# Minibinder variants against a thermonuclease family protein

The target is a thermonuclease family protein from Hyphomicrobiales.

Target sequence: MLRIALVSLLVLLAQPATARETMPGPVTATVEKVIDGDTLVVRAAVWPGHSVRVSVRLRGIDAPEMKSRCATERAAARRAKEALAALVGKNPVVLTVITGDKYFGRVLADVAASTGMPLAESMLGRKLVRPYRGGRRTAYCR

Starting binder, the first reference: MSPKEELEEVFEEYKEKRSFFKEHGPPEKNLRFLRLLIKQRYKGISRHVDDEELIEEFKELLEE

Predicted complex (target, then binder):
């Protein structure tokens, strides 16, 4: 009797608060603007004929800052932004694993081009952005 | 556009779409998704708004 009760209790304690906010997708979205190398403004389709404007950060990457005091970083930021814009083109994107972002006005998502190509992986493979999993950001200039 | 005017526009958009979803029967997960997206916009704008009545009213509707 005692052994069965302990297993049931452990299952109830394993529910993280953030899991309630995750939307798995897929969600098709039109791209309104490329902000920088890791952020898009989109209109996300929430229902046929209904969309919501939202900023989307690409999960797993950190782009150089567009407004850095460092000229090298500003140049890198422009290249990253232009490359992301080229990867997107004039096509919709697909959002998956959509969560709230602690950065205001954004959601965090996995984002794929209309071809199915993951945008974050493509940006990393081009060495235009750095891997990022949260926490302190690494400076692009020394 | 001022942060207050922007927040008012987002609030009206949310009320309109929420009413549509409740009236026309999109699945509950679509209402939850709408709320997630609107909540992120609310958080970004409301920090700059000094209208406590508007903030509280919007917050209450989001928490339903």
């Amino acid at each position: 009797m005692l052994r069965i009760a302990l297993v049931s209790l452990l299952v109830l304690l394993a529910q993280p608060a953030t899991a309630r906010e995750t939307m798995p997708g897929p969600v098709t979205a039109t791209v309104e603007k490329v902000i920088d190398g890791d952020t898009l403004v989109v209109r996300a389709a929430v229902w046929p004929g209904h969309s919501v404007r939202v900023s989307v950060r690409l999960r797993g990457i950190d782009a150089p800052e567009m407004k850095s005091r460092c000229a090298t970083e500003r140049a890198a930021a422009r290249r990253a932004k232009e490359a992301l814009a080229a990867l997107v083109g004039k096509n919709p994107v697909v959002l998956t694993v959509i969560t709230g972002d602690k950065y205001f006005g954004r959601v965090l998502a996995d984002v794929a081009a209309s071809t199915g190509m993951p945008l974050a992986e493509s940006m990393l493979g081009r060495k235009l952005v750095r891997p990022y999993r949260g926490g302190r950001r690494t400076a692009y200039c020394r | 556009m001022s942060p207050k005017e922007e927040l008012e526009e987002v609030f009206e958009e949310y009320k309109e779409k929420r009413s549509f979803f409740k009236e026309h029967g999109p699945p509950e997960k679509n209402l939850r998704f709408l709320r997630l997206l609107i909540k992120q916009r609310y958080k970004g704008i409301s920090r700059h708004v000094d209208d406590e009545e508007l903030i509280e009213e919007f917050k209450e509707l989001l928490e339903e």

All structures and binding effects here are computed rather than measured.

## 1. Binder Leu36

The candidate has histidine in place of Leu36, a helix 2 residue that grazes target Glu21, Met23, Ile98 and Gly100. Per the model, binding moves downward relative to the reference. No reliable pose emerges; histidine may be too polar for this largely hydrophobic patch.

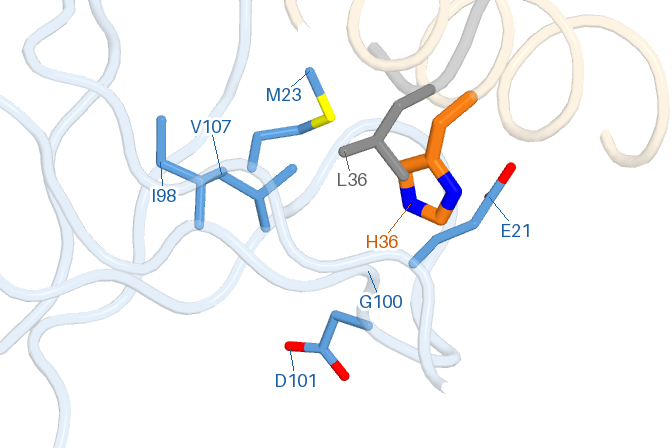
Histidine (orange) in place of Leu36 (gray), with target residues including Met23 and Ile98 in blue. Only one of the repeated predictions is pictured each time, with dashes for its possible hydrogen bonds; the discussion ignores those that don't recur across predictions.

## 2. Binder Asn30 and Lys43

Aspartate goes in place of Asn30, which hydrogen-bonds to the target's Val46 backbone and rests against Trp47, and arginine in place of Lys43, which contacts target Phe104. The pair makes for a worse predicted binder. The pose is uncertain, and neither change is isolated, though aspartate lacks asparagine's side-chain hydrogen-bond donor.

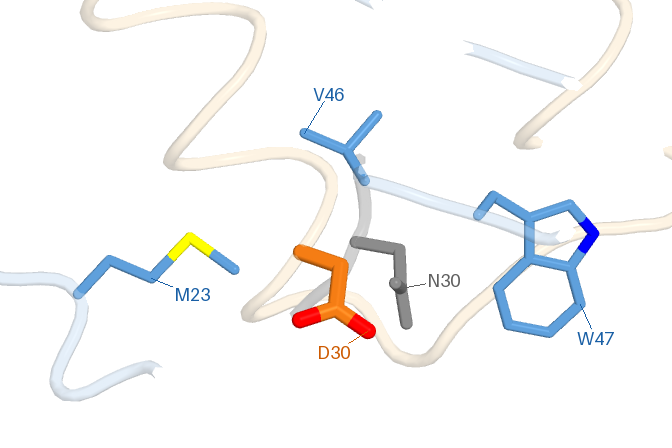
Aspartate in place of Asn30, with target Met23, Val46 and Trp47.

## 3. Binder Arg41 and Arg47

This candidate has tyrosine in place of Arg41, which brushes target Val52 and Arg53, and methionine in place of Arg47, which lies against target Phe104. The model expects binding to fall. Without a dependable pose, the cause stays open.

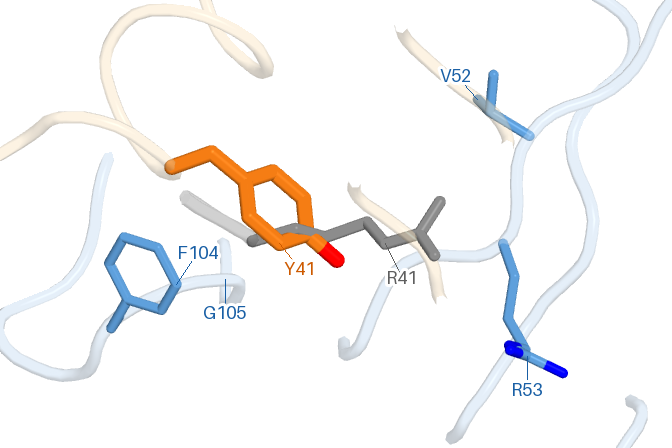
Tyrosine in place of Arg41, with target Val52, Arg53 and Phe104.

## 4. Binder Phe21

Tryptophan goes in place of Phe21, which meets target Val46 and Trp47 from helix 1. As a result, predicted affinity decreases. The new ring's placement is uncertain; it may be too bulky here.

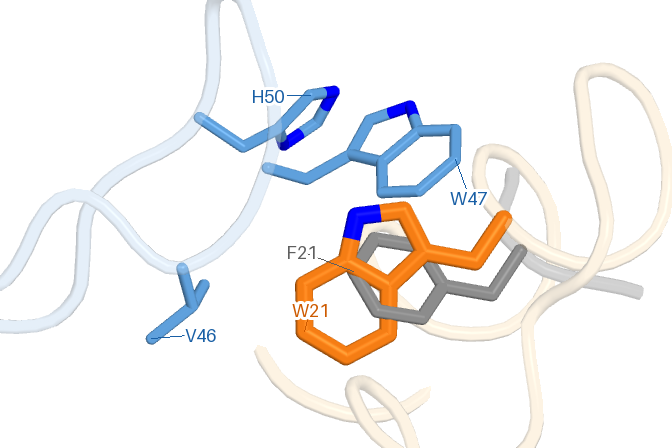
Tryptophan in place of Phe21, with target Val46, Trp47 and His50.

## 5. Binder Pro26 and Gln40

The changes are leucine in place of Pro26, a loop residue against target Trp47, and leucine in place of Gln40, which contacts target Gly100, Arg106 and Val107 and shares a backbone hydrogen bond with Gly105. When both enter the reference, modelled binding declines. The complex is too uncertain to implicate either.

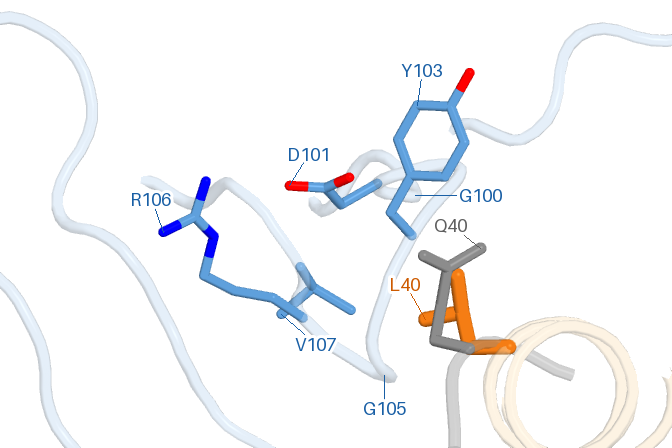
Leucine in place of Gln40, with target Gly105, Arg106 and Val107.

## 6. Binder Arg47

Tryptophan goes in place of Arg47, the helix 2 neighbour of target Phe104. Computed binding moves downward from the reference. No trustworthy pose is available to explain the drop.

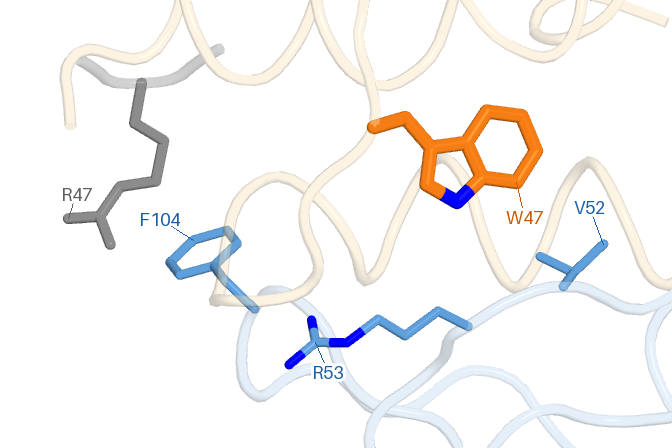
Tryptophan in place of Arg47, overlaid on the reference pose, with target Arg53 and Phe104.

## 7. Binder Lys17

The candidate has phenylalanine in place of Lys17, which reaches target Val52 from helix 1. This makes for a worse binder in the model. Its contacts are unresolved, but a rigid ring may fit less easily than flexible lysine.

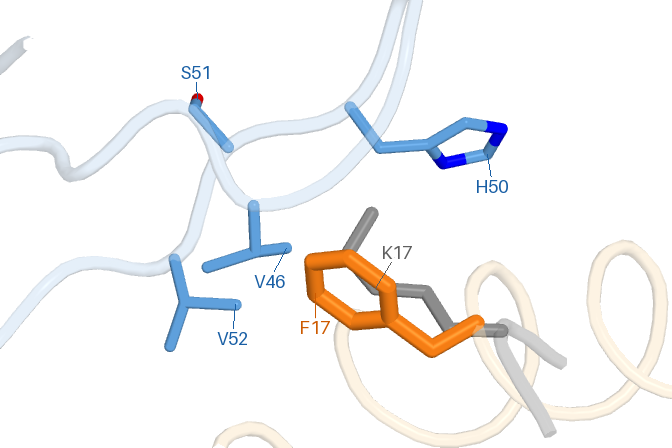
Phenylalanine in place of Lys17, with target His50 and Val52.

## 8. Binder Leu36

Phenylalanine goes in place of Leu36, which only skims target Glu21, Met23, Ile98 and Gly100. The model expects binding to rise sharply, and this candidate becomes the reference. The ring settles against those residues plus target Thr99 and Val107, probably filling space that leucine leaves open. Binder Gln40 loses its packing against target Gly100 and Arg106.

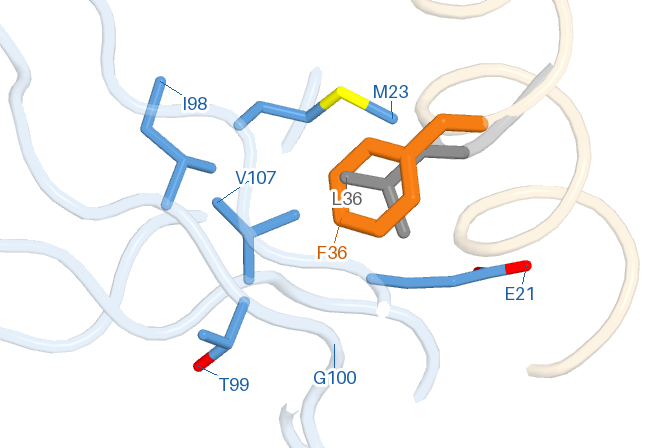
Phenylalanine in place of Leu36, with target Glu21, Met23, Ile98 and Thr99.

## 9. Binder Phe33 and Leu61

Leucine goes in place of Phe33, which contacts target Met23, Val27, Val46 and Ile98 from helix 2, and alanine in place of Leu61, on helix 3 without lasting target contact. Predicted affinity increases, and both changes are kept. Leu33 retains all those partners except Ile98, Ala61 gains none, and binder Phe36 loses target Val107. Leucine may fit better beside Phe36, but the two changes cannot be separated.

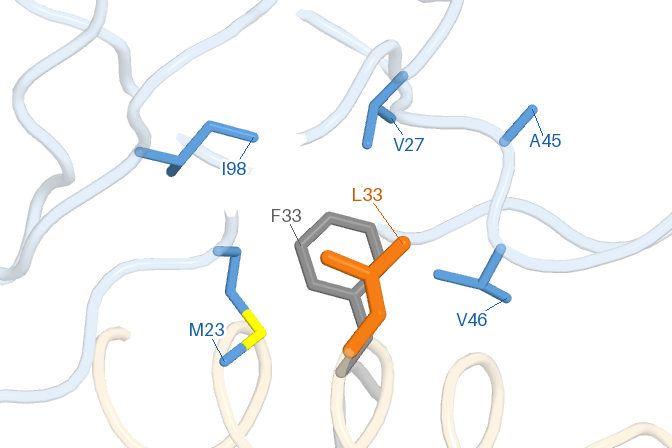
Leucine in place of Phe33, with target Met23, Val27 and Val46.

## 10. Binder Pro26 and Phe36

The changes are tyrosine in place of Pro26, beside target Trp47, and tryptophan in place of Phe36, against target Glu21, Met23, Ile98 and Thr99. With both introduced, modelled binding declines steeply. Tyr26 adds target Pro48, and Trp36 adds target Gly100 and Val107. Binder Arg41 gains packing against target Arg53, while binder Phe21 loses target Val46. Either larger ring might disturb the fit.

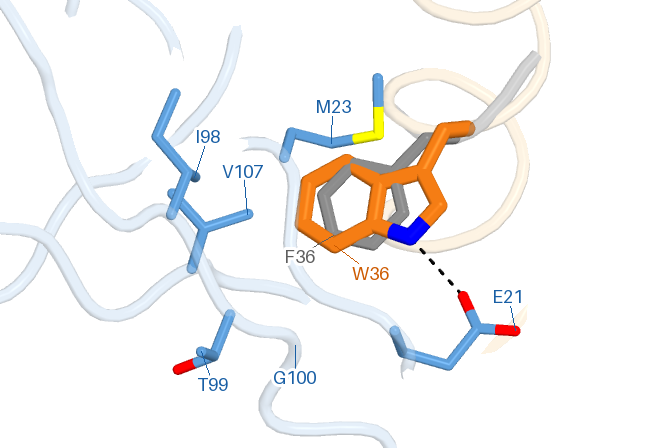
Tryptophan in place of Phe36, with target Met23, Ile98 and Val107.

## 11. Binder Phe21

Methionine goes in place of Phe21, now touching target Val46, Trp47 and His50. Per the model, binding moves downward. Met21 keeps only Trp47, although binder Phe36 and Arg41 gain packing against target Val107 and Arg53, respectively. Phenylalanine's size and flat shape seem to suit this site.

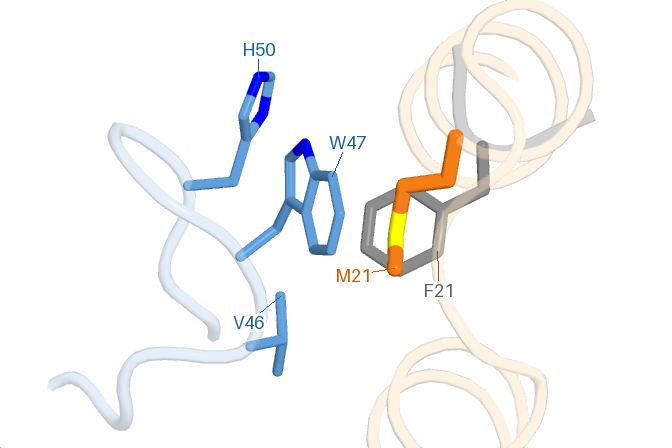
Methionine in place of Phe21, with target Val46, Trp47 and His50.

## 12. Binder Leu37

The candidate has alanine in place of Leu37, which rests on target Val52 from helix 2. This makes for a much worse predicted binder. The model finds no convincing pose, plausibly because a methyl group leaves a hydrophobic gap.

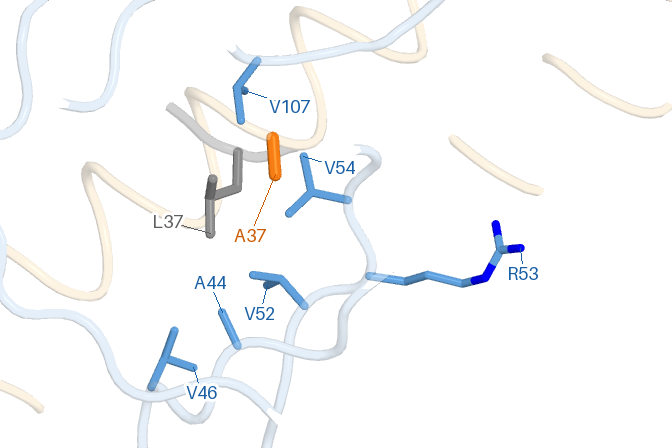
Alanine in place of Leu37, with target Val46, Val52 and Val54.

## 13. Binder Gln40 and Arg41

Tryptophan goes in place of Gln40, which contacts target Val107, and tyrosine in place of Arg41, now hydrogen-bonded to the target's Arg53 backbone. The model expects binding to fall sharply. Trp40 spreads across target Gly100, Asp101, Lys102 and Val107, while Tyr41 merely grazes Arg53. Added bulk, the lost bond or both may be responsible.

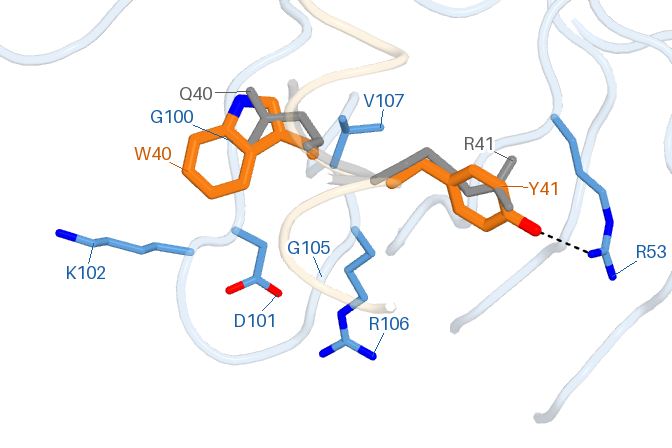
Tryptophan and tyrosine in place of Gln40 and Arg41, with target Arg53, Asp101 and Val107.

## 14. Binder Pro26

Valine goes in place of Pro26, on the loop against target Trp47. As a result, computed affinity increases, and the candidate becomes the reference. Val26 touches the same tryptophan, so the contacts alone do not explain the gain.

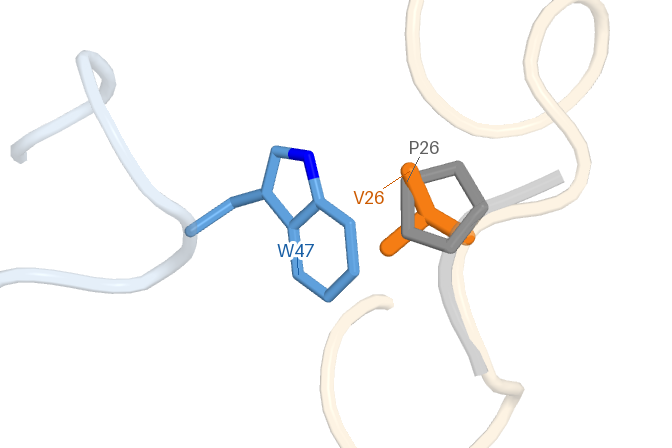
Valine in place of Pro26, with target Trp47.

## 15. Binder Arg41

The change is tryptophan in place of Arg41, hydrogen-bond partner of the target's Arg53 backbone. When it enters the reference, predicted binding declines. Trp41 keeps that bond and lies against target Arg53, Phe104 and Gly105. Binder Lys17 and Lys43 gain hydrogen bonds to target His50 and the Asp101 backbone, and binder Gln40 packs against target Gly105. These added contacts leave the decline unexplained.

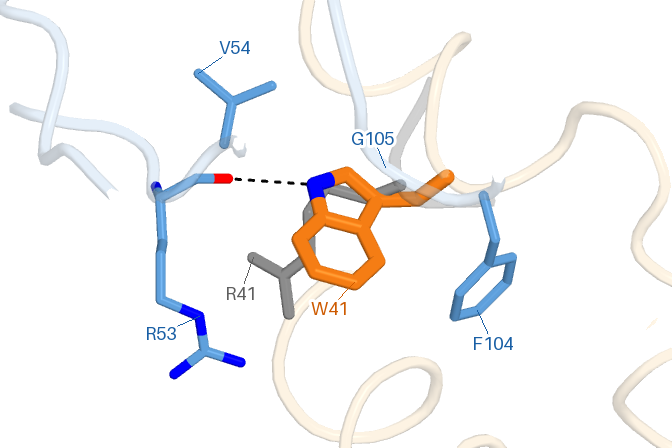
Tryptophan in place of Arg41, with target Arg53, Phe104 and Gly105.

## 16. Binder Arg32 and Phe36

Isoleucine goes in place of Arg32, which brushes target Met23, and leucine in place of Phe36, which covers target Glu21, Met23, Ile98 and Thr99. Modelled binding moves far below the reference. Ile32 skims target Arg20, Leu36 keeps only Ile98, and binder Gln40 regains target Arg106. Given candidate 8, losing the ring is probably the main cost.

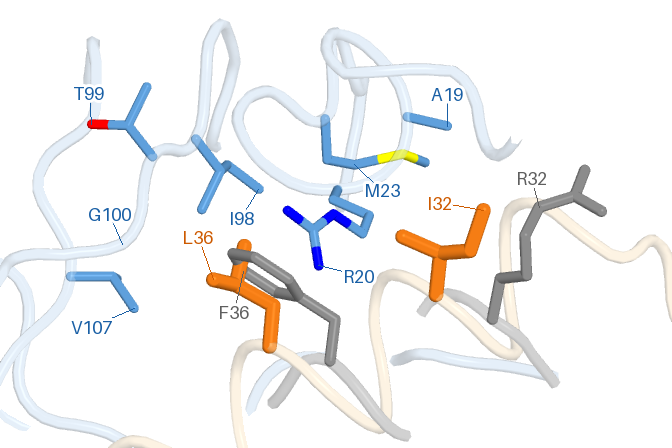
Isoleucine and leucine in place of Arg32 and Phe36, with target Arg20, Met23 and Ile98.

## 17. Binder Phe20

The candidate has leucine in place of Phe20, which meets target His50 from helix 1. This makes for an essentially unchanged binder in the model, so the reference stays. Leu20 hardly reaches His50, but binder Lys17 gains a hydrogen bond to it, perhaps compensating.

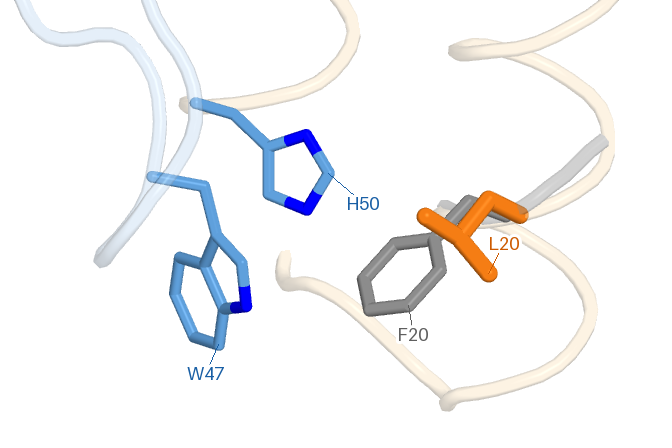
Leucine in place of Phe20, with target Trp47 and His50.

## 18. Binder Phe20 and Gln40

Tyrosine goes in place of Phe20, beside target His50, and glutamate in place of Gln40, which touches target Val107 and bonds backbone to backbone with Gly105. The model expects binding to hold, and neither change is kept. Those contacts all persist, probably because both replacements resemble the originals in shape.

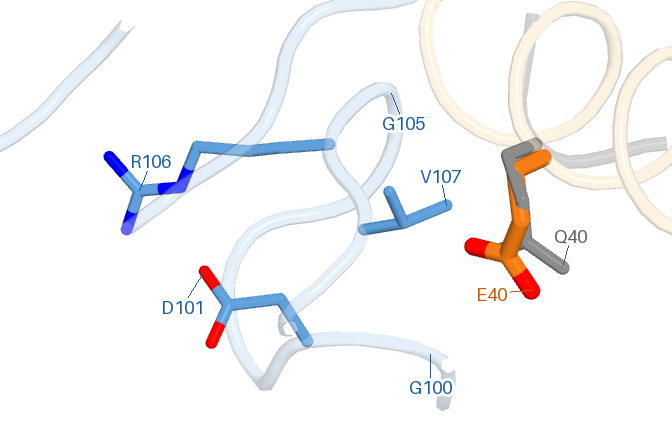
Glutamate in place of Gln40, with target Gly105, Arg106 and Val107.

## 19. Binder Gln40

Serine goes in place of Gln40, the partner of target Gly105 and Val107. Predicted affinity roughly holds, and the reference stays. Ser40 keeps the Gly105 bond and trades Val107 packing for a hydrogen bond to the target's Arg106 backbone, apparently an even exchange.

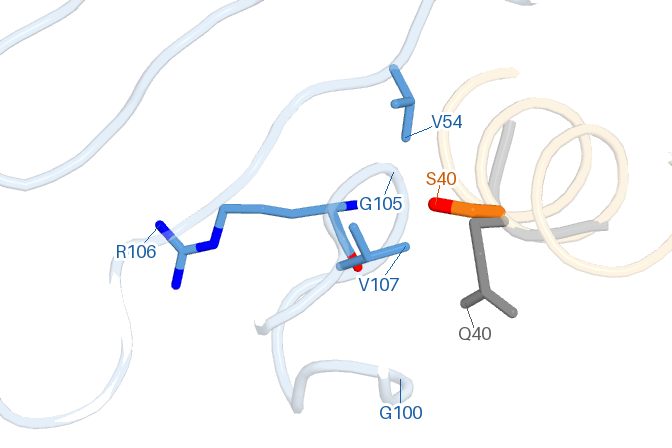
Serine in place of Gln40, with target Gly105, Arg106 and Val107.

## What this target wants from a binder

The best design is candidate 14, carrying Val26, Leu33, Phe36 and Ala61. It has a confidently modelled interface and is predicted to bind far better than the start.

Final sequence: MSPKEELEEVFEEYKEKRSFFKEHGVPEKNLRLLRFLIKQRYKGISRHVDDEELIEEFKEALEE

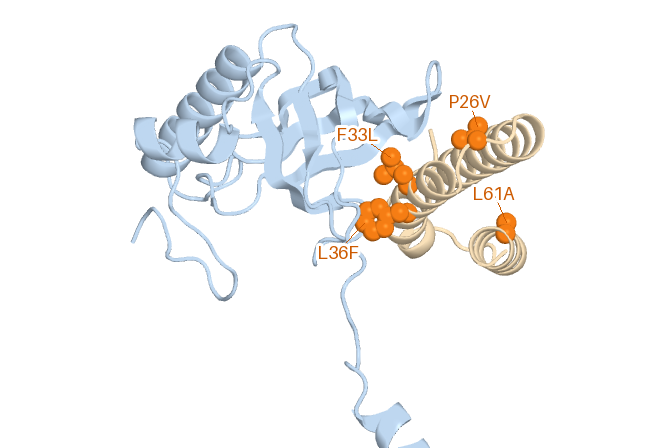
The final complex, with the target pale blue, the binder pale orange and the changed side chains as orange spheres.

The predictions favor closely fitted hydrophobic side chains along binder helix 2. The clearest preferences are phenylalanine at 36, against target Glu21, Met23, Ile98 and Thr99, and leucine over alanine at 37, against target Val52. Leucine at 33 is favored too, though tested only alongside Ala61.

Around target Trp47, they favor binder phenylalanine at 21 and valine at 26, with Pro27 alongside. Binder Asn30 and Arg41 hydrogen-bond to the target backbone, binder Arg47 meets target Phe104, and all three appear worth keeping. Binder positions 20 and 40 are more permissive: leucine or tyrosine serves at 20, and glutamate or serine at 40, where the bond to target Gly105 uses only backbone atoms.

The predictions disfavor trimming the binder's anchors at 21, 36 and 37. They also disfavor indiscriminate bulk: every candidate that introduces tryptophan fares worse, even when it touches more of the target.